The target is an HTH domain-containing protein from Clostridium.

Target sequence: MIEKKTLEETKTISYEEAIKIGIREGINYIKEQEYYKTKKRYDRRLRNTRLLLKHYRGLKAHNKIANNIIDKIYDENAIDVLDDIEAVNDEEQYVQALSRTKIRTLVIVGHINKAIKYYESICESEGRVKERRYKIIKYMYIDPSKDDITPTYEQVAEHFDLSVKTVGRDVREAVEDLSILFFGIDGIKL

Starting binder sequence: GLEDFTFKQKLRMFYFLVGLLYVFGSKKVREKMFEALAEKGFKSTADLTEEKAIPLIEALAVLMKKYFGEEKYERIYNFYERQ

A model of the two together, with the target as the first chain:
């Protein structure tokens, strides 16, 4: 297999700093909009962000992504799928709706993967507190886990030598940023 | 016009447009963005000077209007004008 860098990939490396600053400015723009602050939608987006993270490993494991399959499904809009199921209250029904078809699962996992990579990239450039925040999310939801179990806040606090209160704050802040990246079309209203 | 914005307003607006086009633009839109930045001599954040800010914003505004619409561009413009 020949590894090729596209023009886009080469330019991304060249402009990395501007892109990271731009992603953070986009998050800040959304947080300042009145429609983002509508309490019912805000609470629902945070809840659904936590559900997506909680089930990320399972969704990814059941989705053995081949690059050629992803190329064939770019007509499906991940945000429209997430909007269609936003109001589902039951966790089991929400997860089932995400994995209703192989195509839907692939679209959602691809979108979530991109958002997590963007979040990692900006956190690594924004200082040690932000970098720790991402490492906590990675440890809880992304890294392989024993029996696919999410660590408790107490276990996370012990692992990172932090207070449980600090872990809670870091997770809350990360979930807020990630909710904007996951649900960004609604937030930006483009 | 943009001439009436402070330098800080221009910087924030420029970076917002970069972030928006990169995250929500297609691969083609992102490539057009990089071409436009290169054409205006932008290679790194150090190139965003008072003299280059307006030409850079205007180049990205063309892409924003074309791919996302003039109404959405005007909302962004009005937001940063008030900052």
């Amino acid at each position: 297999m020949i590894e090729k860098k596209t023009l886009e990939e080469t330019k991304t490396i060249s402009y990395e700093e501007a892109i990271k600053i731009g992603i953070r400015e986009g998050i800040n723009y959304i947080k300042e909009q009145e429609y983002y602050k509508t309490k019912k939608r805000y609470d629902r987006r945070l809840r659904n962000t936590r559900l997506l993270l909680k089930h990320y490993r399972g969704l990814k494991a059941h989705n053995k992504i081949a690059n050629n399959i992803i190329d064939k499904i770019y007509d499906e809009n991940a945000i429209d799928v997430l909007d269609d199921i936003e109001a589902v209250n039951d966790e089991e029904q929400y997860v089932q709706a995400l994995s209703r078809t192989k195509i839907r699962t692939l679209v959602i996992v691809g979108h979530i993967n991109k958002a997590i990579k963007y979040y990692e990239s900006i956190c690594e450039s924004e200082g040690r507190v932000k970098e720790r925040r991402y490492k906590i999310i990675k440890y809880m939801y992304i890294d392989p886990s024993k029996d696919d179990i999410t660590p408790t806040y107490e276990q996370v606090a012990e692992h990172f030598d932090l207070s449980v209160k600090t872990v809670g704050r870091d997770v809350r802040e990360a979930v807020e940023d990630l909710s904007i990246l996951f649900f960004g079309i609604d937030g930006i209203k483009l | 016009g943009l001439e009436d914005f402070t330098f800080k307003q221009k910087l924030r607006m420029f970076y917002f447009l970069v972030g928006l086009l990169y995250v929500f633009g297609s691969k083609k839109v992102r490539e057009k963005m990089f071409e436009a930045l290169a054409e205006k001599g932008f290679k790194s954040t150090a190139d965003l000077t008072e003299e280059k800010a307006i030409p850079l914003i205007e180049a990205l505004a063309v892409l924003m209007k074309k791919y996302f619409g003039e109404e959405k561009y005007e909302r962004i413009y009005n937001f940063y004008e008030r900052q």

All structures and binding effects described here are computed predictions, and none is measured.

## Mutant 1: Tyr15Leu

Does the binder gain or lose affinity with Tyr15Leu?

Prediction: It loses a great deal.

In the binder's first helix, Tyr15 rests against target Ala18 and Ile21. Leucine yields no reliable bound arrangement, so its contacts are unknown. Its shorter, branched side chain may fit this nonpolar patch poorly. The starting binder remains the parent sequence.

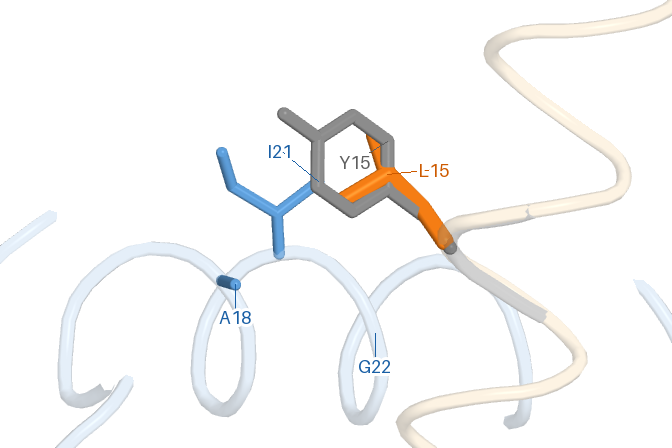
Tyr15Leu is laid onto the earlier pose, with the old side chain gray, the new one orange and target Ala18, Ile21 and Gly22 blue. Only one of the repeated predictions is pictured each time, with dashes for its possible hydrogen bonds; the text counts only contacts that most of the models share.

## Mutant 2: Phe34Arg and Lys43Asp

How do Phe34Arg and Lys43Asp affect the thermodynamic favourability of binding?

Prediction: It is essentially unaffected.

Phe34, in the binder's second helix, touches target Lys11, Tyr15 and Ile19, while arginine keeps only Tyr15. The binder's loop residue Lys43 only grazes the target, and aspartate finds no lasting partner. The binder shifts, losing a salt bridge to target Glu8 but gaining contacts with target Ile13 and Tyr15, which may compensate. Neither edit is kept.

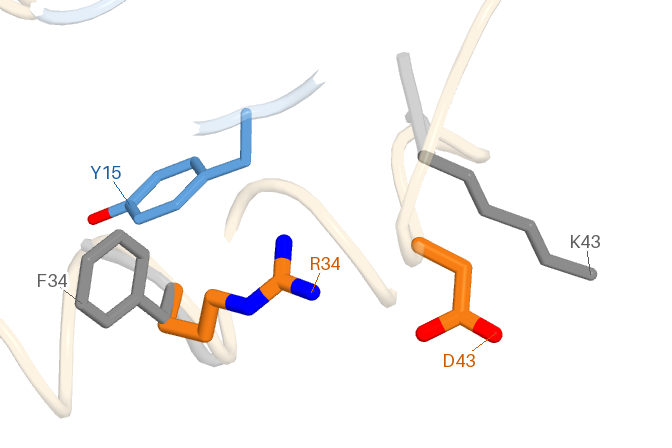
Phe34Arg and Lys43Asp are shown with target Tyr15, the old binder laid onto the new pose.

## Mutant 3: Phe16Val

Does Phe16Val weaken or strengthen binding?

Prediction: It strengthens binding.

Phe16, in the binder's first helix, lies against target Glu25, Gly26 and Tyr29. Valine gives up Gly26, but binder Tyr15, Leu20 and Tyr22 now reach target Glu25, Ile30 and Ile23, respectively. A smaller side chain plausibly lets the helices settle together. This mutant becomes the parent sequence.

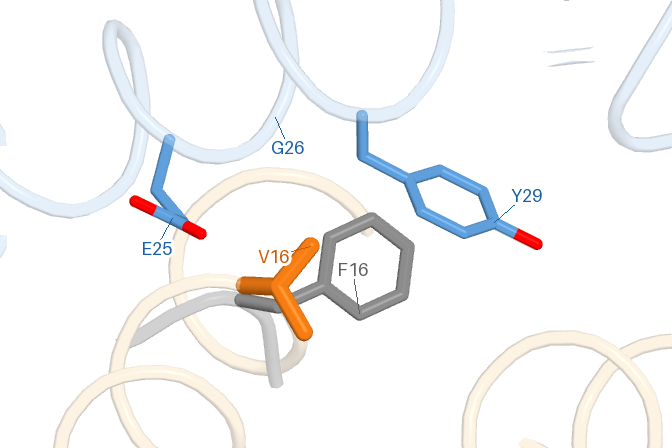
Phe16Val is shown with target Glu25, Gly26 and Tyr29.

## Mutant 4: Tyr22His

Suppose Tyr22His is present. Would this be a poorer binder?

Prediction: No, a better one.

Tyr22, in the binder's first helix, hydrogen-bonds to target Thr12 and touches Ile19, Ile23 and Tyr118. Histidine retains only Ile19 and Tyr118, and binder Arg30 loses its salt bridge to target Glu8. The smaller polar ring may fit more comfortably, but the contacts do not explain the gain. The edit is carried forward.

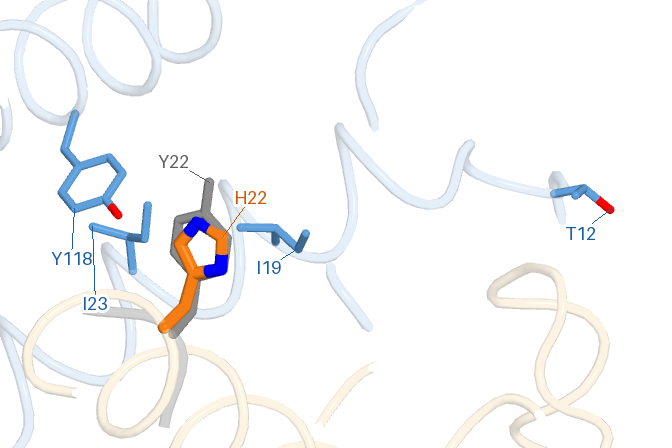
Tyr22His is shown with target Thr12, Ile19, Ile23 and Tyr118.

## Mutant 5: Phe24Leu and Lys72Ala

How would binding shift if the binder took on Phe24Leu and Lys72Ala?

Prediction: It would likely weaken sharply.

Phe24 ends the binder's first helix and meets target Ile30 and Gly184, whereas leucine reaches only Gly184. In the fourth helix, Lys72 hydrogen-bonds to the backbone of target Gly187 and leans on Ile188. Alanine trades both for contact with target Leu190. Either shortened side chain could be responsible, and both edits are dropped.

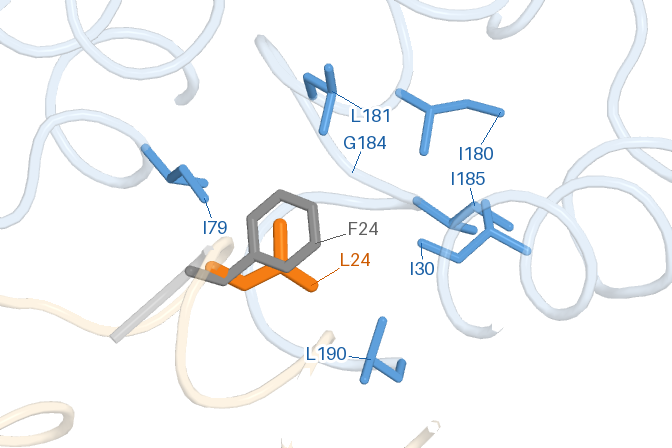
Phe24Leu is shown with target residues including Ile30, Ile79 and Gly184.

## Mutant 6: Thr45Asn and Lys72Glu

With Thr45Asn and Lys72Glu, does the binder gain or lose affinity relative to the parent sequence?

Prediction: It loses affinity.

The binder's loop residue Thr45 skims target Thr12, Ile13 and Ala18, and asparagine settles against Ala18. Glutamate reverses the charge at binder position 72, exchanging target Gly187 and Ile188 for Ile185 and a hydrogen bond to Tyr29. Unlike lysine, it cannot donate a hydrogen bond to a backbone carbonyl. That may matter, though neither edit is tested alone. The parent sequence stands.

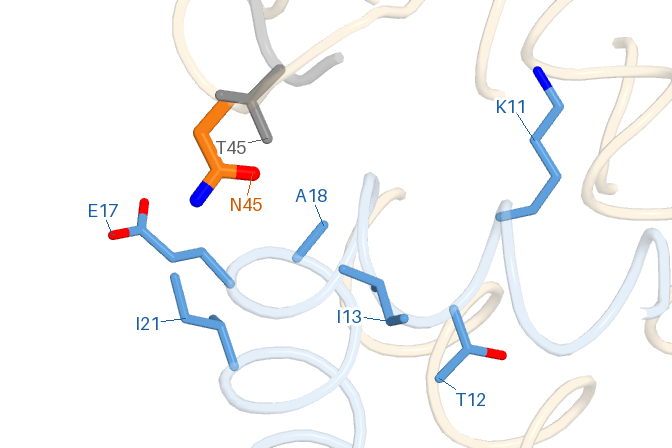
Thr45Asn is shown with target residues including Thr12, Ile13 and Ala18.

## Mutant 7: Tyr15Phe and Val23Phe

What do Tyr15Phe and Val23Phe do to the thermodynamic favourability of binding?

Prediction: It goes up.

Both sit in the binder's first helix. Phe15 keeps target Ala18, Ile21 and Glu25 while losing Gly22. Phe23 preserves valine's contacts with target Ile23, Tyr118 and Leu181 and its backbone hydrogen bond to Lys114, and adds packing against His111, Lys114 and Ala115. Binder Phe24 also gains target Ile188. A better-filled pocket is a plausible cause, although the edits' effects cannot be separated. Both join the parent sequence.

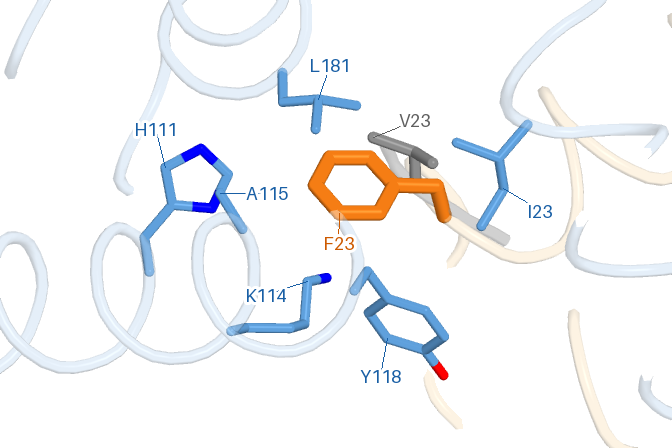
Val23Phe is shown with target Ile23, His111, Lys114, Ala115, Tyr118 and Leu181.

## Mutant 8: Gly25Arg

Does Gly25Arg weaken or strengthen binding?

Prediction: It weakens binding greatly.

Gly25, in the loop after the binder's first helix, brushes target Leu190. Arginine makes fuller contact there, but the binder shifts. Its Leu20 leaves target Gly26, and its Phe23 loses target His111 and the hydrogen bond to Lys114. The turn may depend on backbone angles that glycine adopts easily. The edit is discarded.

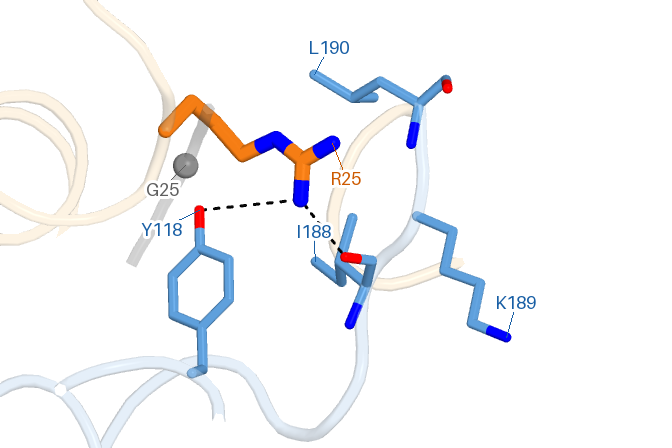
Gly25Arg is shown with target Tyr118, Ile188, Lys189 and Leu190, the old binder laid onto the new pose.

## Mutant 9: Val18Arg and Gly19Arg

Suppose Val18Arg and Gly19Arg are present. Would this be a poorer binder?

Prediction: Yes, a far poorer one.

In the binder's first helix, Val18 touches target Ile19, and Gly19 lightly meets target Gly22 and Ile23. With the arginines, no dependable complex emerges. Two long, charged side chains probably suit this close, nonpolar surface badly, though either could dominate. Neither is kept.

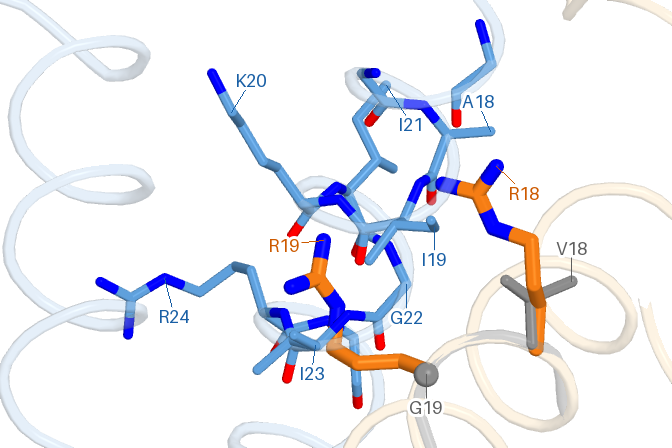
Val18Arg and Gly19Arg are laid onto the earlier pose, with target residues including Ile19, Gly22 and Ile23.

## Mutant 10: Arg12Tyr

How would binding shift with Arg12Tyr?

Prediction: It would likely weaken.

Arg12, in the binder's first helix, forms a salt bridge with target Glu25. Tyrosine still touches Glu25 but offers no opposite charge, a likely cost. Binder Phe68 also loses target Ile188, and new hydrogen bonds between binder Thr45 and target Ile13 apparently fail to compensate. Arg12 stays.

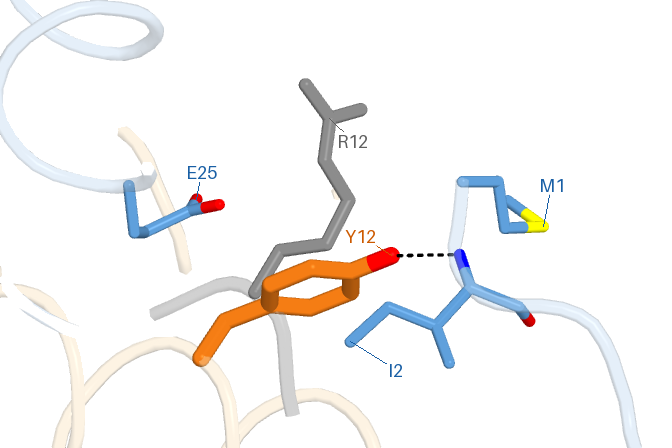
Arg12Tyr is shown with target Met1, Ile2 and Glu25.

## Mutant 11: Arg75Phe

Does the Arg75Phe mutant gain or lose affinity compared with the parent sequence?

Prediction: It loses affinity.

Arg75, in the binder's fourth helix, lies against target Tyr35. Phenylalanine leaves that partner and only grazes target Tyr29, although binder Phe24 gains target Ile185. Arginine's reach and the attraction of its positive charge to an aromatic ring may explain the difference. The edit is dropped.

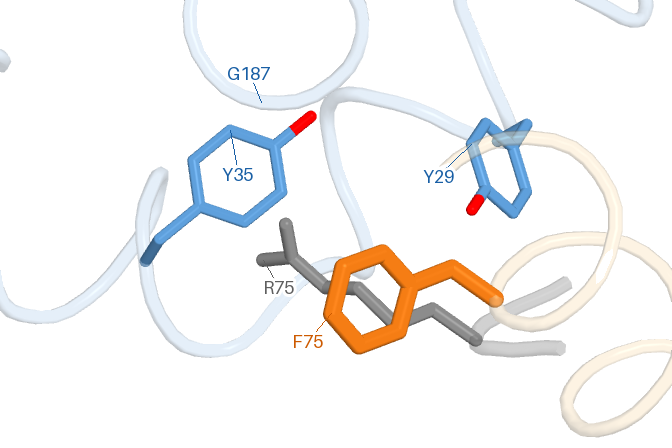
Arg75Phe is shown with target Tyr29, Tyr35 and Gly187.

## Mutant 12: Gly19His

How does Gly19His affect the thermodynamic favourability of binding?

Prediction: It goes down steeply.

Where binder Gly19 scarcely meets the target, histidine presses against target Gly22, Ile23 and Gly26. The binder shifts and makes some new contacts, but its Val16 loses target Glu25, its Leu20 loses Gly26, and its His22 loses a hydrogen bond to Tyr118. Bulk here probably pushes the helices out of alignment, consistent with the double-arginine mutant. Gly19 stays.

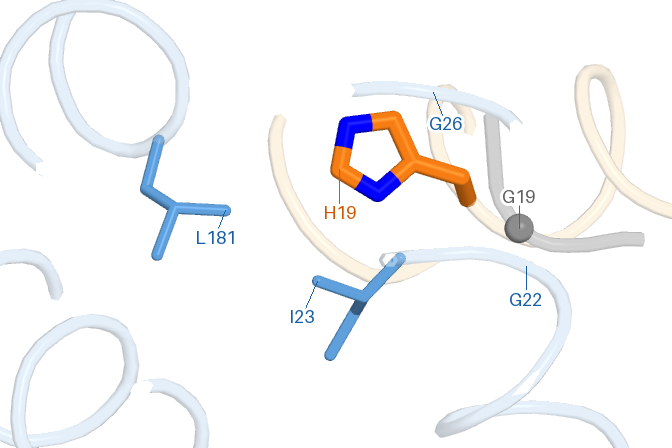
Gly19His is shown with target Gly22, Ile23, Gly26 and Leu181.

## Mutant 13: Tyr80Phe

Does Tyr80Phe weaken or strengthen binding?

Prediction: It weakens binding.

Tyr80, in the binder's fourth helix, touches target Glu25 and Tyr29 and hydrogen-bonds to Glu25. Phenylalanine keeps only Tyr29, and binder Arg12, Leu20 and Lys72 also lose packing. Since only a hydroxyl is removed, its hydrogen bond likely helps anchor this region. The parent sequence is unchanged.

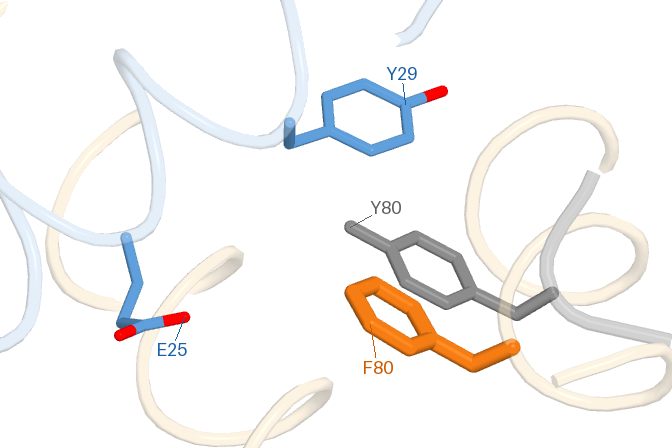
Tyr80Phe is shown with target Glu25 and Tyr29.

## Mutant 14: Phe15Met

Suppose Phe15Met is present. Would this be a poorer binder?

Prediction: No, about as good as before.

At this first-helix position, methionine keeps phenylalanine's contacts with target Ala18 and Ile21 and loses Glu25. A ring therefore seems dispensable. A flexible, unbranched chain may fit where leucine does not, though leucine is tested in a different parent sequence. Phe15 is retained.

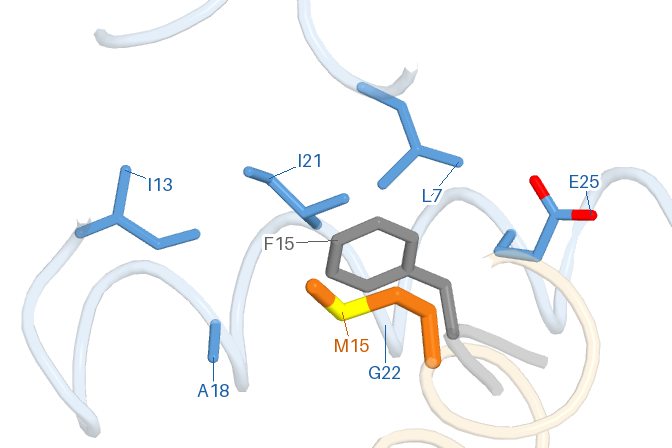
Phe15Met is shown with target residues including Ala18, Ile21 and Glu25.

## Mutant 15: Phe24Met and Thr45Tyr

How would binding shift if the binder took on Phe24Met and Thr45Tyr?

Prediction: It would likely weaken.

Binder Phe24 nestles among target Ile30, Ile79, Gly184 and Ile188. Methionine keeps only Ile188, and neighbouring Phe23 loses target Ile23. In the binder's loop, Thr45 brushes target Ser14, while tyrosine has no stable partner. Poorer filling of the hydrophobic pocket would also fit the Phe24Leu result, but neither mutant isolates position 24. Both edits are dropped.

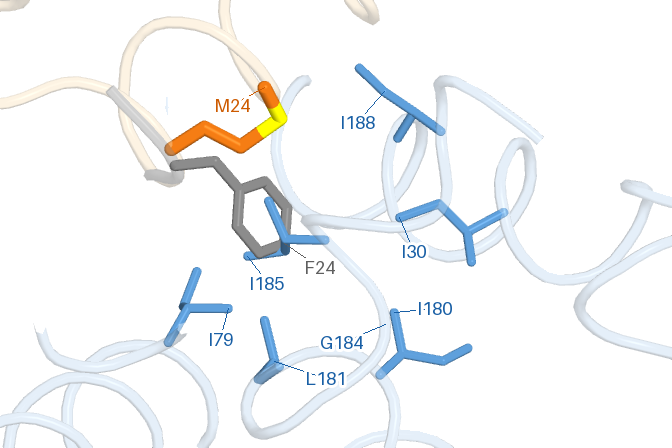
Phe24Met is shown with target residues including Ile30, Ile79, Gly184 and Ile188.

## What the target wants

The best design carries Tyr15Phe, Phe16Val, Tyr22His and Val23Phe, and is predicted to bind far better than the starting binder.

Final binder sequence: GLEDFTFKQKLRMFFVLVGLLHFFGSKKVREKMFEALAEKGFKSTADLTEEKAIPLIEALAVLMKKYFGEEKYERIYNFYERQ

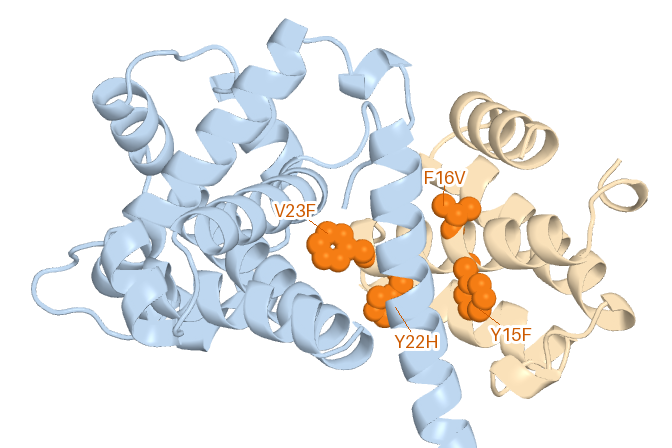
The final complex shows the target in pale blue, the binder in pale orange and the side chains that differ from the start as orange spheres.

The predictions favour a binder whose first helix lies close against the target, with glycine at 19, compact valine at 16 and histidine over tyrosine at 22. Larger hydrophobic side chains suit either side of this close approach: phenylalanine or methionine at 15 and, on the evidence of paired edits, phenylalanines at 23 and 24.

Around that core, they favour binder Arg12 and Tyr80 as polar partners for target Glu25, Arg75 against target Tyr35, and possibly Lys72 near target Gly187. Binder positions 34 and 43 appear more tolerant. The changes to avoid, by these predictions, are leucine at 15, bulk at 19, arginines together at 18 and 19, arginine in place of Gly25, and removal of either polar link to target Glu25.